The target was a PIN domain-containing protein from Bacteria, and the sequence used may be one domain of it.

Target sequence: MNIIIDTHIFLWLLNGPSKIDKNYLQYLENTDNNIYLSSMSMVELIIKSSIGKLKVDFDIEQAANTMGLQVMPFDSKDALQLSKLPLHHKDPFDRMIIAQTISKNYSLISDDSKFKQYTANDLKLL
Starting binder: MKEKERLRELKRFLYEVERVVEEADDGSFSKESIKRMKELKGEAKEYLKKKAKDEDEKIILRLYIRALEKLIREAEKALQ

Computed backbone of the complex, before any changes:
Amino acid sequence: MNIIIDTHIFLWLLNGPSKIDKNYLQYLENTDNNIYLSSMSMVELIIKSSIGKLKVDFDIEQAANTMGLQVMPFDSKDALQLSKLPLHHKDPFDRMIIAQTISKNYSLISDDSKFKQYTANDLKLL
Amino acid sequence: MKEKERLRELKRFLYEVERVVEEADDGSFSKESIKRMKELKGEAKEYLKKKAKDEDEKIILRLYIRALEKLIREAEKALQ
């Protein structure tokens, strides 16, 4: 199974993974699954660090790789999928991650209840 | 005192895994690098079983073991 995690789940993996729902941890710990972090999550973290909302003093891609994740570049097909998404909520990084998940036909792990609104647009939310 | 030693061992071990993952990004695998990855995986499993105390540590170790397993599979396939 191919799975993208959102930025919030990635931060929990780094700072307190026991706070992640046990059902999600079963997916994340399964060697047969491929787990991805979107490059848009990297952009979000870098921007939040540059404006003082978050401290990021580590190599984001290195941290992801060490935990067995791969960074997935956001590409033009993902951008085209973004243009088709309804405006259910305002966070542009969330929308980009959702669009990428749909574009790749992958599954998404997220705790954000607002993402459920996109299951009508073929989002596979776990 | 024992807690400080335990945390120092964990920190050193996580650093060694980071180095191995970083070296694998070059795509250069050898029988020696596979042996090193397998040794680190065995050490992680032993640490998980005998020394890990809290749930965060256990989850991190299981994720690192998974990362090493995937790298070992990739490396063995590349050397076929």
């Amino acid at each position: 199974m191919n799975i993208i995690i959102d930025t919030h789940i990635f931060l929990w993996l780094l700072n307190g993974p026991s706070k992640i729902d046990k059902n999600y941890l079963q997916y994340l710990e399964n060697t047969d699954n491929n787990i991805y972090l979107s490059s848009m999550s990297m952009v979000e973290l870098i921007i939040k660090s540059s404006i003082g909302k978050l401290k990021v003093d580590f190599d984001i891609e290195q941290a992801a790789n060490t935990m067995g994740l791969q960074v997935m570049p956001f590409d033009s097909k993902d951008a085209l999928q973004l243009s088709k998404l309804p405006l259910h909520h305002k966070d542009p990084f969330d929308r980009m991650i959702i669009a990428q998940t749909i574009s790749k036909n992958y599954s998404l792990i997220s705790d954000d209840s607002k993402f459920k609104q996109y299951t009508a647009n073929d989002l596979k939310l776990l | 005192m024992k807690e400080k030693e335990r945390l120092r061992e964990l920190k050193r071990f996580l650093y060694e895994v980071e180095r191995v993952v970083e070296e694998a990004d070059d795509g250069s695998f050898s029988k020696e690098s596979i042996k090193r990855m397998k040794e680190l995986k065995g050490e992680a499993k032993e640490y998980l079983k005998k020394k890990a105390k809290d749930e965060d540590e256990k989850i991190i170790l299981r994720l690192y073991i998974r990362a090493l397993e995937k790298l070992i599979r990739e490396a063995e396939k590349a050397l076929q």

The structures and binding outcomes described here all came out of a computer model, and none was measured, so whether any of these designs really binds is unknown.

The first candidate carried three substitutions: K45E, A67G and K70R. K45, on the binder's helix 2, had no steady contact with the target. A67, on helix 3, only grazed the target around N65 to G68. K70, further along helix 3, hydrogen-bonded through its side chain to the backbone of the target's T31 and N33 and to N34. The variant was predicted to be a weaker binder than the best design so far, which stayed as it was. R70 lost all of those hydrogen bonds and merely brushed the target's G68 and Q70, while G67 kept only a light touch on T66 and G68. Losing K70's bonds to the loop is a likely reason, though the three changes were not separated.

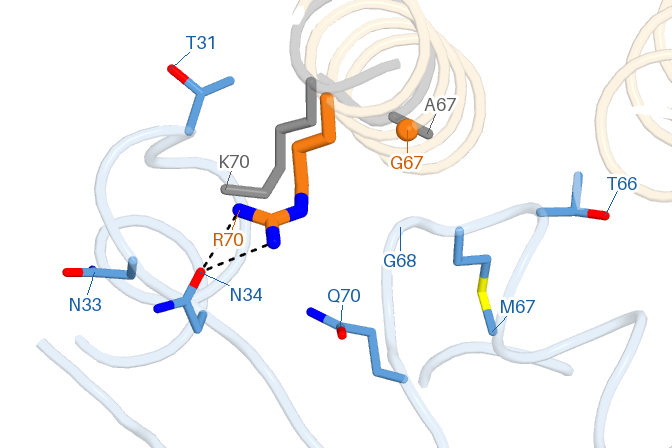
K70R and A67G, with old side chains in gray, new ones in orange and the target's T31, N33, N34, T66, M67, G68 and Q70 in blue. Throughout, dashed lines are the polar contacts of just the one model drawn; the text goes by what most predictions agree on, which may be fewer bonds.

The next candidate paired D56E with R73E, both on helix 3. D56 sat against the target's G16 and P17, and its side chain hydrogen-bonded to S18, both to the backbone and to the residue's own side chain. R73 lay on T31 and formed a salt bridge with the target's D32. With these two substitutions in place, the best design so far was predicted to remain by far the better binder. E56 kept one hydrogen bond to S18 but lost the backbone bond and the contact with G16 and P17. E73 touched nothing steadily. The longer acid probably fitted this tight spot poorly, and a negative charge at 73 would be expected to repel D32.

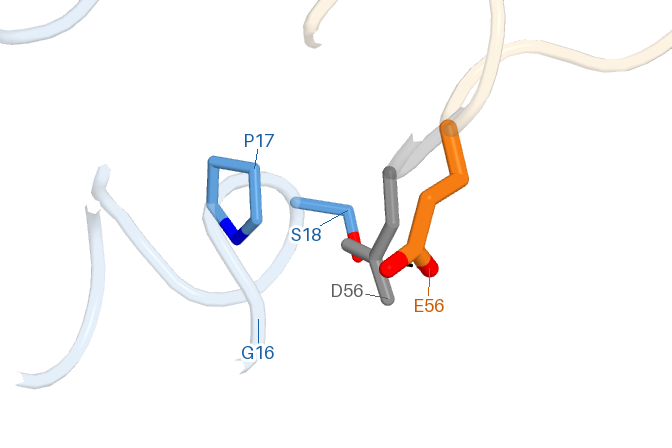
D56E beside the target's G16, P17 and S18.

E18N and I59L came next. E18, on helix 1, made a hydrogen bond from its backbone to the target's Q62 and rested on T66. I59, on helix 3, filled a greasy spot formed by the target's P17, S18 and L25. For this pair the prediction was a large regression from the best design so far, and neither substitution was kept. The model did not settle on a binding pose it could trust, so there are no new contacts to read, and the loss cannot be assigned to either residue.

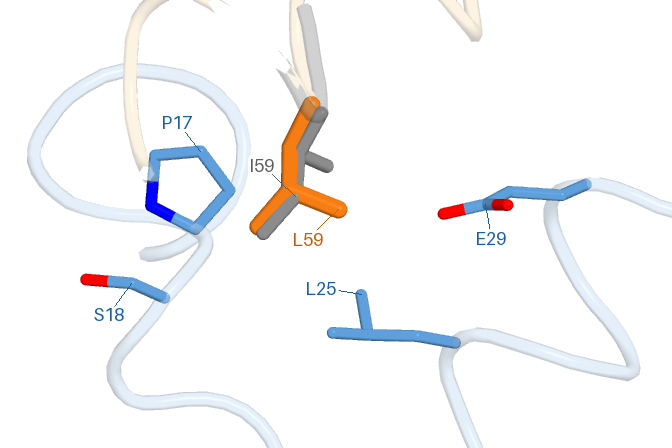
I59L, with the target's P17, S18, L25 and E29.

The candidate after that combined E22D, L63Q and R66K. E22, on helix 1, lay against the target's Q62. L63, on helix 3, covered L28 and E29. R66, also on helix 3, reached into the loops, where its side chain hydrogen-bonded to the backbone of the target's L28, N30, N33 and G68 and it also lay on E29 and T31. The predicted classification was strongly affinity-reducing, so the best design so far was unchanged. Again no trustworthy pose emerged. A plausible contributor is the polar glutamine replacing a greasy leucine, but the shorter reach of lysine at 66 could matter as much.

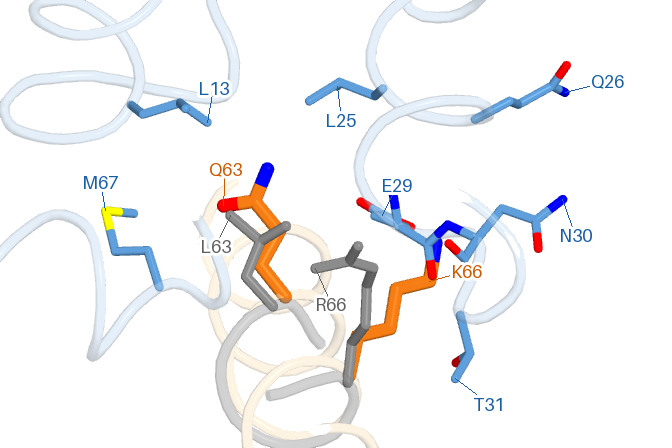
R66K and L63Q laid onto the earlier design's pose, with the target's L13, L25, Q26, E29, N30, T31 and M67.

Another three-part candidate held E46D, L63M and A67G. E46, on helix 2, had no steady target contact. L63 still covered L28 and E29, and A67 still grazed the target from N65 to G68. Swapping in all three was expected to leave the binder a stronger binder of the target, and all three were carried forward. M63 held on to L28 and E29 and added the target's L13 and M67, while G67 stayed a light contact. R66 also gained the backbone of M67 and the side of I35. Methionine's longer, flexible, greasy side chain probably covered more of this patch, although the gain belongs to the set as a whole.

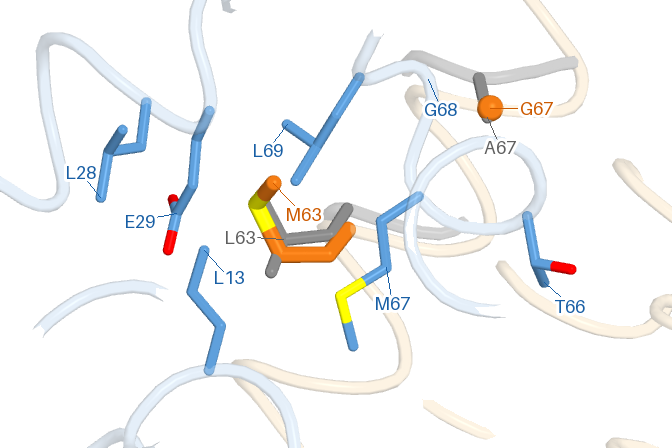
L63M and A67G, with the target's L13, L28, E29, T66, M67, G68 and L69.

E22I, R62Q and R66Q followed. E22 lay on the target's Q62, and R62, on helix 3, both covered E29 and formed a salt bridge with it. R66 now hydrogen-bonded to the backbone of L28, N30, N33, M67 and G68 and touched T31 and I35. This variant was judged likely to bind the target far less avidly than the best design so far, and nothing was kept. I22 still covered Q62, and Q62 of the binder still touched E29 but without the salt bridge. Q66 kept only the bonds to L28 and M67. Glutamine is shorter than arginine and carries no charge, which probably cost much of the grip on the loops.

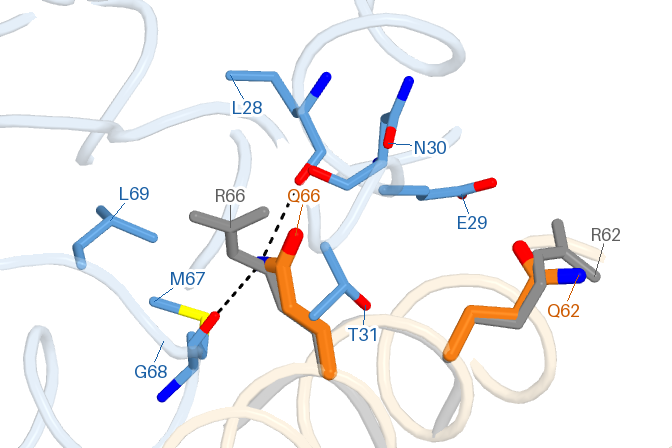
R66Q and R62Q, with the target's L28, E29, N30, T31, M67, G68 and L69.

The following candidate carried K2S, E22A and D25F. K2, in the loop at the start of the chain, had no steady contact. E22 lay on the target's Q62, and D25, near the end of helix 1, barely reached N65. The model predicted a stronger binder than the best design so far, and all three substitutions were carried forward. A22 still rested on Q62, and F25 now sat firmly against N65. The broad aromatic ring probably offered the target more surface than the short, charged aspartate, but K2S and E22A were not tested apart from it.

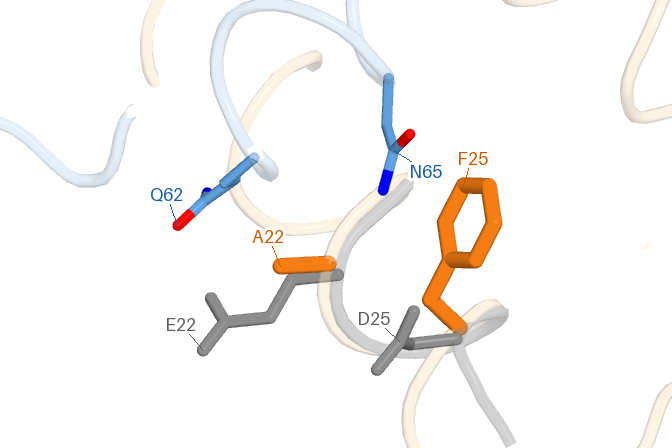
E22A and D25F, with the target's Q62 and N65.

F25L, D56Y and K70E were then combined. F25 lay on the target's N65, D56 held its place by G16 and P17 with its hydrogen bonds to S18, and K70 hydrogen-bonded to the backbone of T31 and to N34. With these changes, the best design so far was predicted to stay far ahead as a binder of the target. The variant gave no pose worth trusting. Tyrosine is much bulkier than aspartate and has no negative charge, so a poor fit beside S18 is a reasonable guess, but any of the three could have contributed.

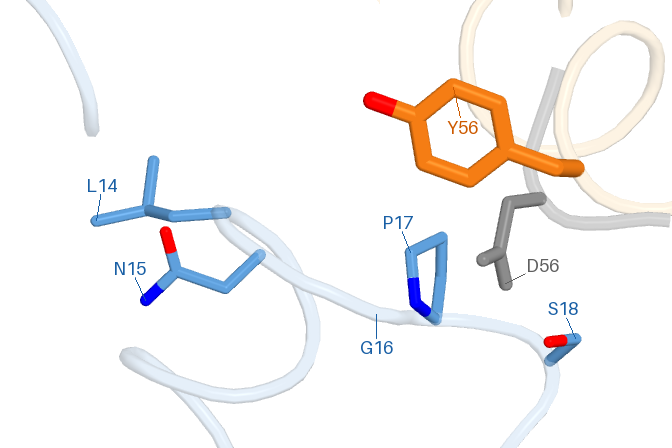
D56Y, with the target's L14, N15, G16, P17 and S18.

Next were V21E, E55N and R62Q. V21, on helix 1, rested its greasy side chain on the target's N65. E55, at the start of helix 3's contact surface, barely touched S18, and R62 covered E29 with its salt bridge. The prediction was a large regression from the best design so far, which was retained. E21 shifted to T66, N55 still only grazed S18, and the glutamine at 62 touched E29 without a salt bridge. Putting a charge where a small greasy residue had sat is the likeliest cost, with the lost salt bridge a second candidate.

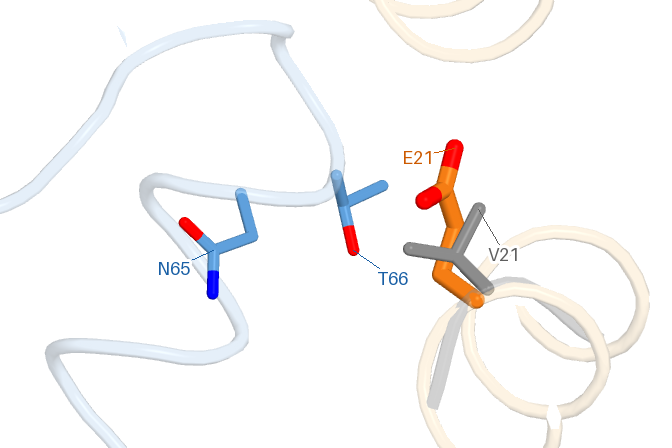
V21E, with the target's N65 and T66.

D56V, I59N and E69N all fell on helix 3. D56 had its contacts with G16, P17 and S18, I59 filled the spot by P17, S18 and L25, and E69 lay on T31. The predicted classification was strongly affinity-reducing, and none of the three was kept. No reliable pose came out. Valine cannot form side-chain hydrogen bonds to S18, and asparagine puts a polar group where isoleucine had met greasy residues, so both are reasonable suspects.

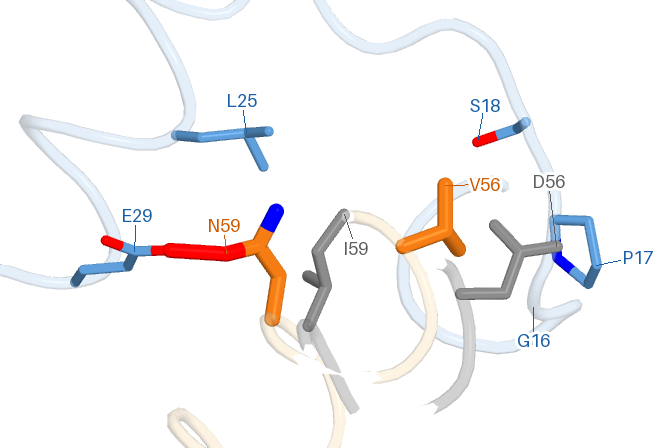
D56V and I59N, with the target's G16, P17, S18, L25 and E29.

Three aromatic substitutions came together in F25Y, M63F and R66Y. F25 lay on N65, M63 covered L13, L28, E29 and M67, and R66 held the loops with its hydrogen bonds. Swapping them in was expected to leave the binder a weaker binder of the target. Y25 and F63 kept the same neighbors as the residues they replaced. Y66 kept only a bond to the backbone of N33, with contacts to T31 and G68. The uncharged tyrosine could not replace arginine's network, which probably explains much of the loss.

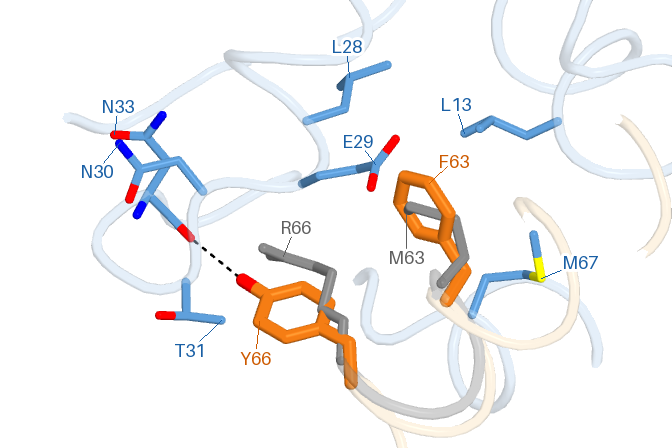
R66Y and M63F, with the target's L13, L28, E29, N30, T31, N33 and M67.

The next pair was E18M and G67V. E18 made its backbone hydrogen bond to the target's Q62 and lay on T66, while G67 only brushed T66, M67 and G68. This variant was judged likely to bind the target less avidly than the best design so far. M18 covered Q62 but lost the backbone bond. V67 pressed on G68, and nearby M63 lost L13 while Y64 lost T66. The bulkier valine may have crowded its neighbors, though E18M could share the blame.

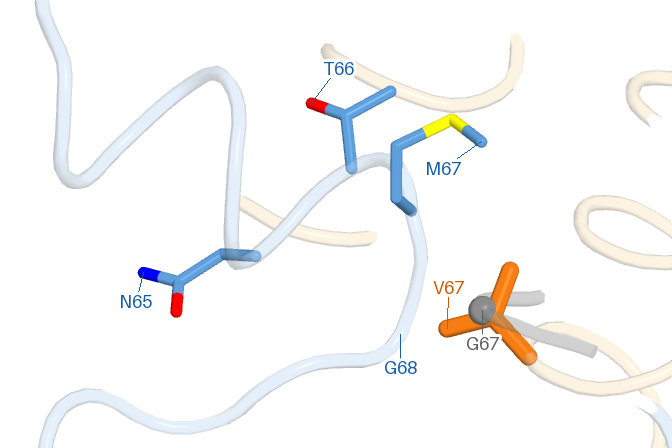
G67V, with the target's N65, T66, M67 and G68.

E18N then returned, this time with M63S. E18 had the same contacts as before, and M63 covered L13, L28, E29 and M67. The pair was predicted to be a far weaker binder than the best design so far, which did not change. The model again found no pose it could stand behind. Serine is small and polar, so it probably left the greasy patch uncovered, but the effect of E18N was not isolated.

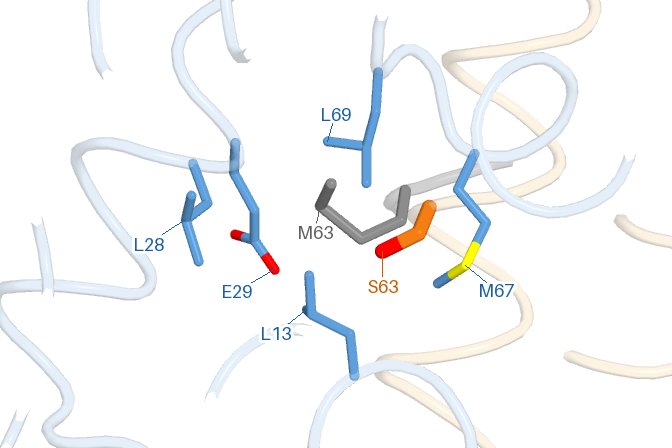
M63S, with the target's L13, L28, E29, M67 and L69.

R62Y, E69D and R73L made up another helix 3 candidate. R62 had its salt bridge to the target's E29, E69 lay on T31, and R73 barely touched T31 and D32. With these in place, the best design so far was predicted to remain the better binder. Y62 still covered E29 but without the salt bridge, D69 only grazed T31, and L73 lost steady contact. The likely reason is the loss of positive charge facing the target's E29 and D32.

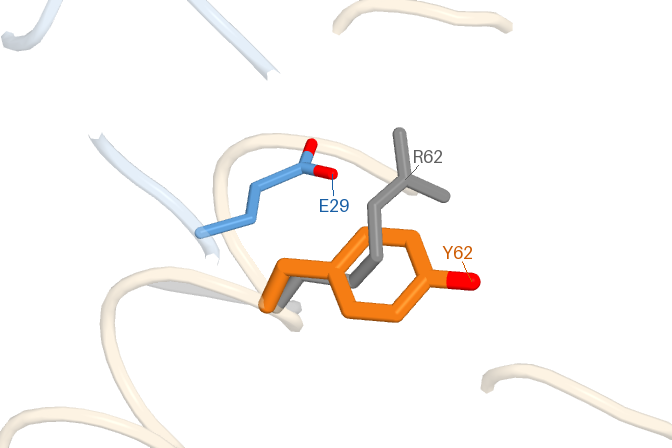
R62Y, with the target's E29.

E55Q and R62K were gentler in chemistry. E55 barely touched S18, and R62 covered E29 and paired with it in a salt bridge. The prediction was essentially no change from the best design so far, and neither was carried forward. Q55 rested more firmly on S18, while K62 still covered E29, though the modelled salt bridge was gone. Lysine keeps the positive charge, which may be why so little changed.

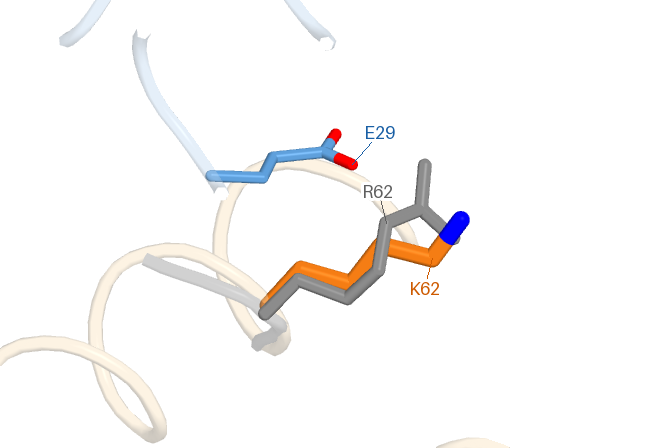
R62K, with the target's E29.

A22E and M63L each restored a residue from the starting binder. A22 lay on Q62, and M63 covered L13, L28, E29 and M67. The predicted classification was affinity-reducing, so alanine and methionine stayed. E22 still lay on Q62, but L63 kept only L13 and M67. Leucine's shorter side chain probably covered less of the patch, though A22E may also have counted.

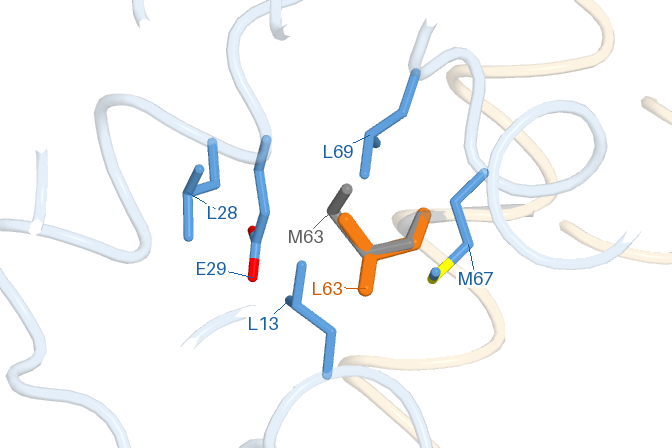
M63L, with the target's L13, L28, E29, M67 and L69.

G27T and S28P changed the loop between helices 1 and 2, where neither G27 nor S28 had steady contact with the target. Swapping both in was expected to leave the binder a stronger binder of the target, and both were carried forward. T27 and P28 touched nothing steadily either, so the contacts do not explain the gain. Proline restricts a backbone, so a stiffer loop is one possibility.

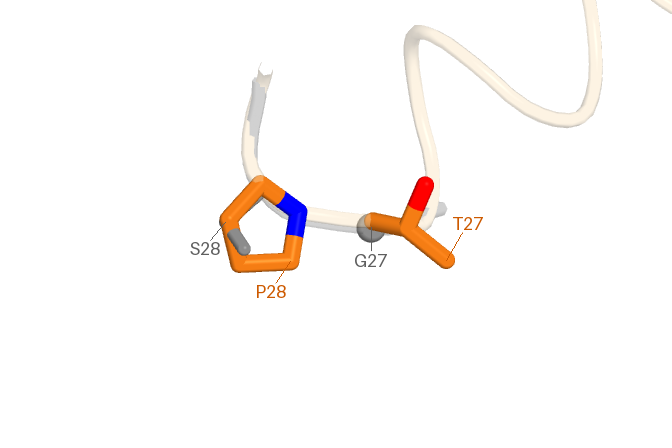
G27T and S28P in the binder's loop, with no target residue close enough to be drawn.

E18H was paired with E69Q. E18 now showed only its backbone hydrogen bond to Q62, and E69 barely touched T31. The variant was judged likely to bind the target less avidly than the best design so far. H18 kept the backbone bond and gained both a hydrogen bond to T66 and contact with it, while Q69 still only grazed T31. However, R73 lost its hydrogen bond to T31 and its salt bridge with D32, which may have outweighed the gain.

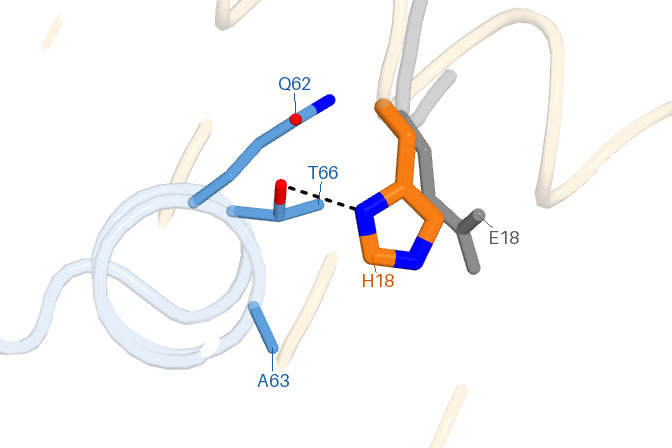
E18H, with the target's Q62, A63 and T66.

The last candidate carried F25M, I59L and R62M. F25 lay on N65, I59 on P17, S18 and L25, and R62 covered E29 with its salt bridge. It was predicted to be a weaker binder than the best design so far. All three new residues kept the same neighbors, but M62 had no salt bridge, V21 lost N65 and T66, and M63 lost E29. An uncharged residue facing E29 is a likely part of the cost.

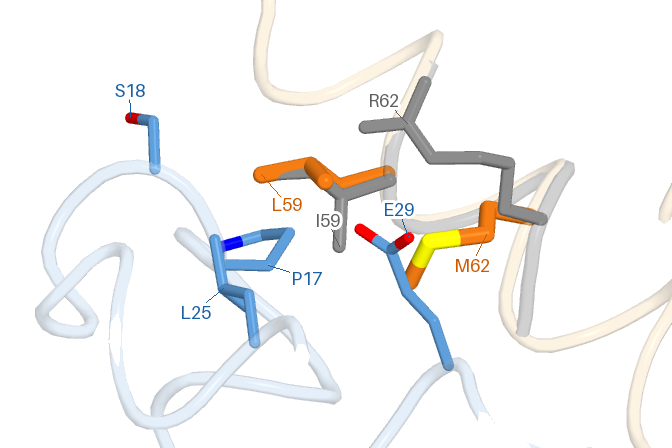
I59L and R62M, with the target's P17, S18, L25 and E29.

The overall best was therefore the design that took up G27T and S28P. It differed from the starting binder by K2S, E22A, D25F, G27T, S28P, E46D, L63M and A67G, and was predicted to bind far better than it.

Final binder: MSEKERLRELKRFLYEVERVVAEAFDTPFSKESIKRMKELKGEAKDYLKKKAKDEDEKIILRMYIRGLEKLIREAEKALQ

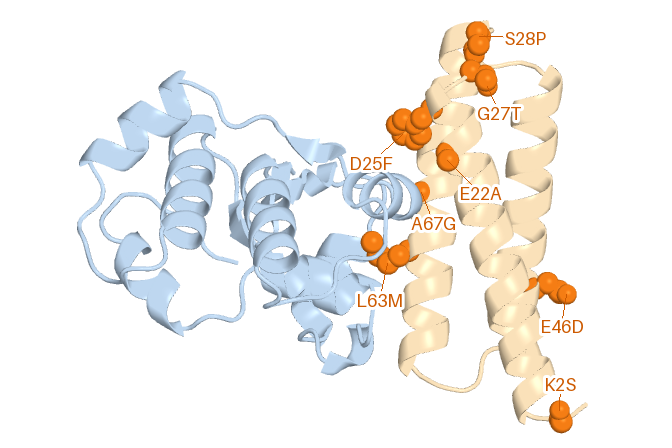
The whole final complex, with the target in pale blue, the binder in pale orange and the side chains that differ from the start as orange spheres.

Taken together, the predictions favored a binder whose helix 3 carries most of the interface, with helix 1 supporting it along the target's Q62, N65 and T66. Position 56 favored aspartate beside G16, P17 and S18: glutamate, tyrosine and valine all came in candidates that fared far worse. Position 59 favored isoleucine. Asparagine appeared in a much weaker candidate, and even leucine, which could keep the same contacts, never appeared in a better one.

Position 63 favored a long, flexible, greasy side chain over L13, L28, E29 and M67. Methionine did best there, ahead of leucine and phenylalanine, while polar glutamine and serine came with large losses. Position 66 favored arginine, whose side chain can hydrogen-bond to several backbone groups in the loops; lysine, glutamine and tyrosine all came with losses. Lysine at 70 was likewise favored over arginine and glutamate.

Facing the target's acidic E29 and D32, positions 62 and 73 favored positive charge. Lysine at 62 was about as good as arginine, whereas uncharged or negative replacements at either position came only in weaker candidates. On helix 1, position 25 favored phenylalanine, position 21 favored valine over glutamate, and position 18 was best left as glutamate. At 67, glycine was favored over bulkier valine.

The main things to avoid were acids facing E29 or D32, polar residues on the greasy patches, and bulk beside S18. Most of these substitutions were tested in groups, so each preference is a lean rather than a proven rule. The loop change at 27 and 28 is a reminder that residues far from the target can also shift the prediction.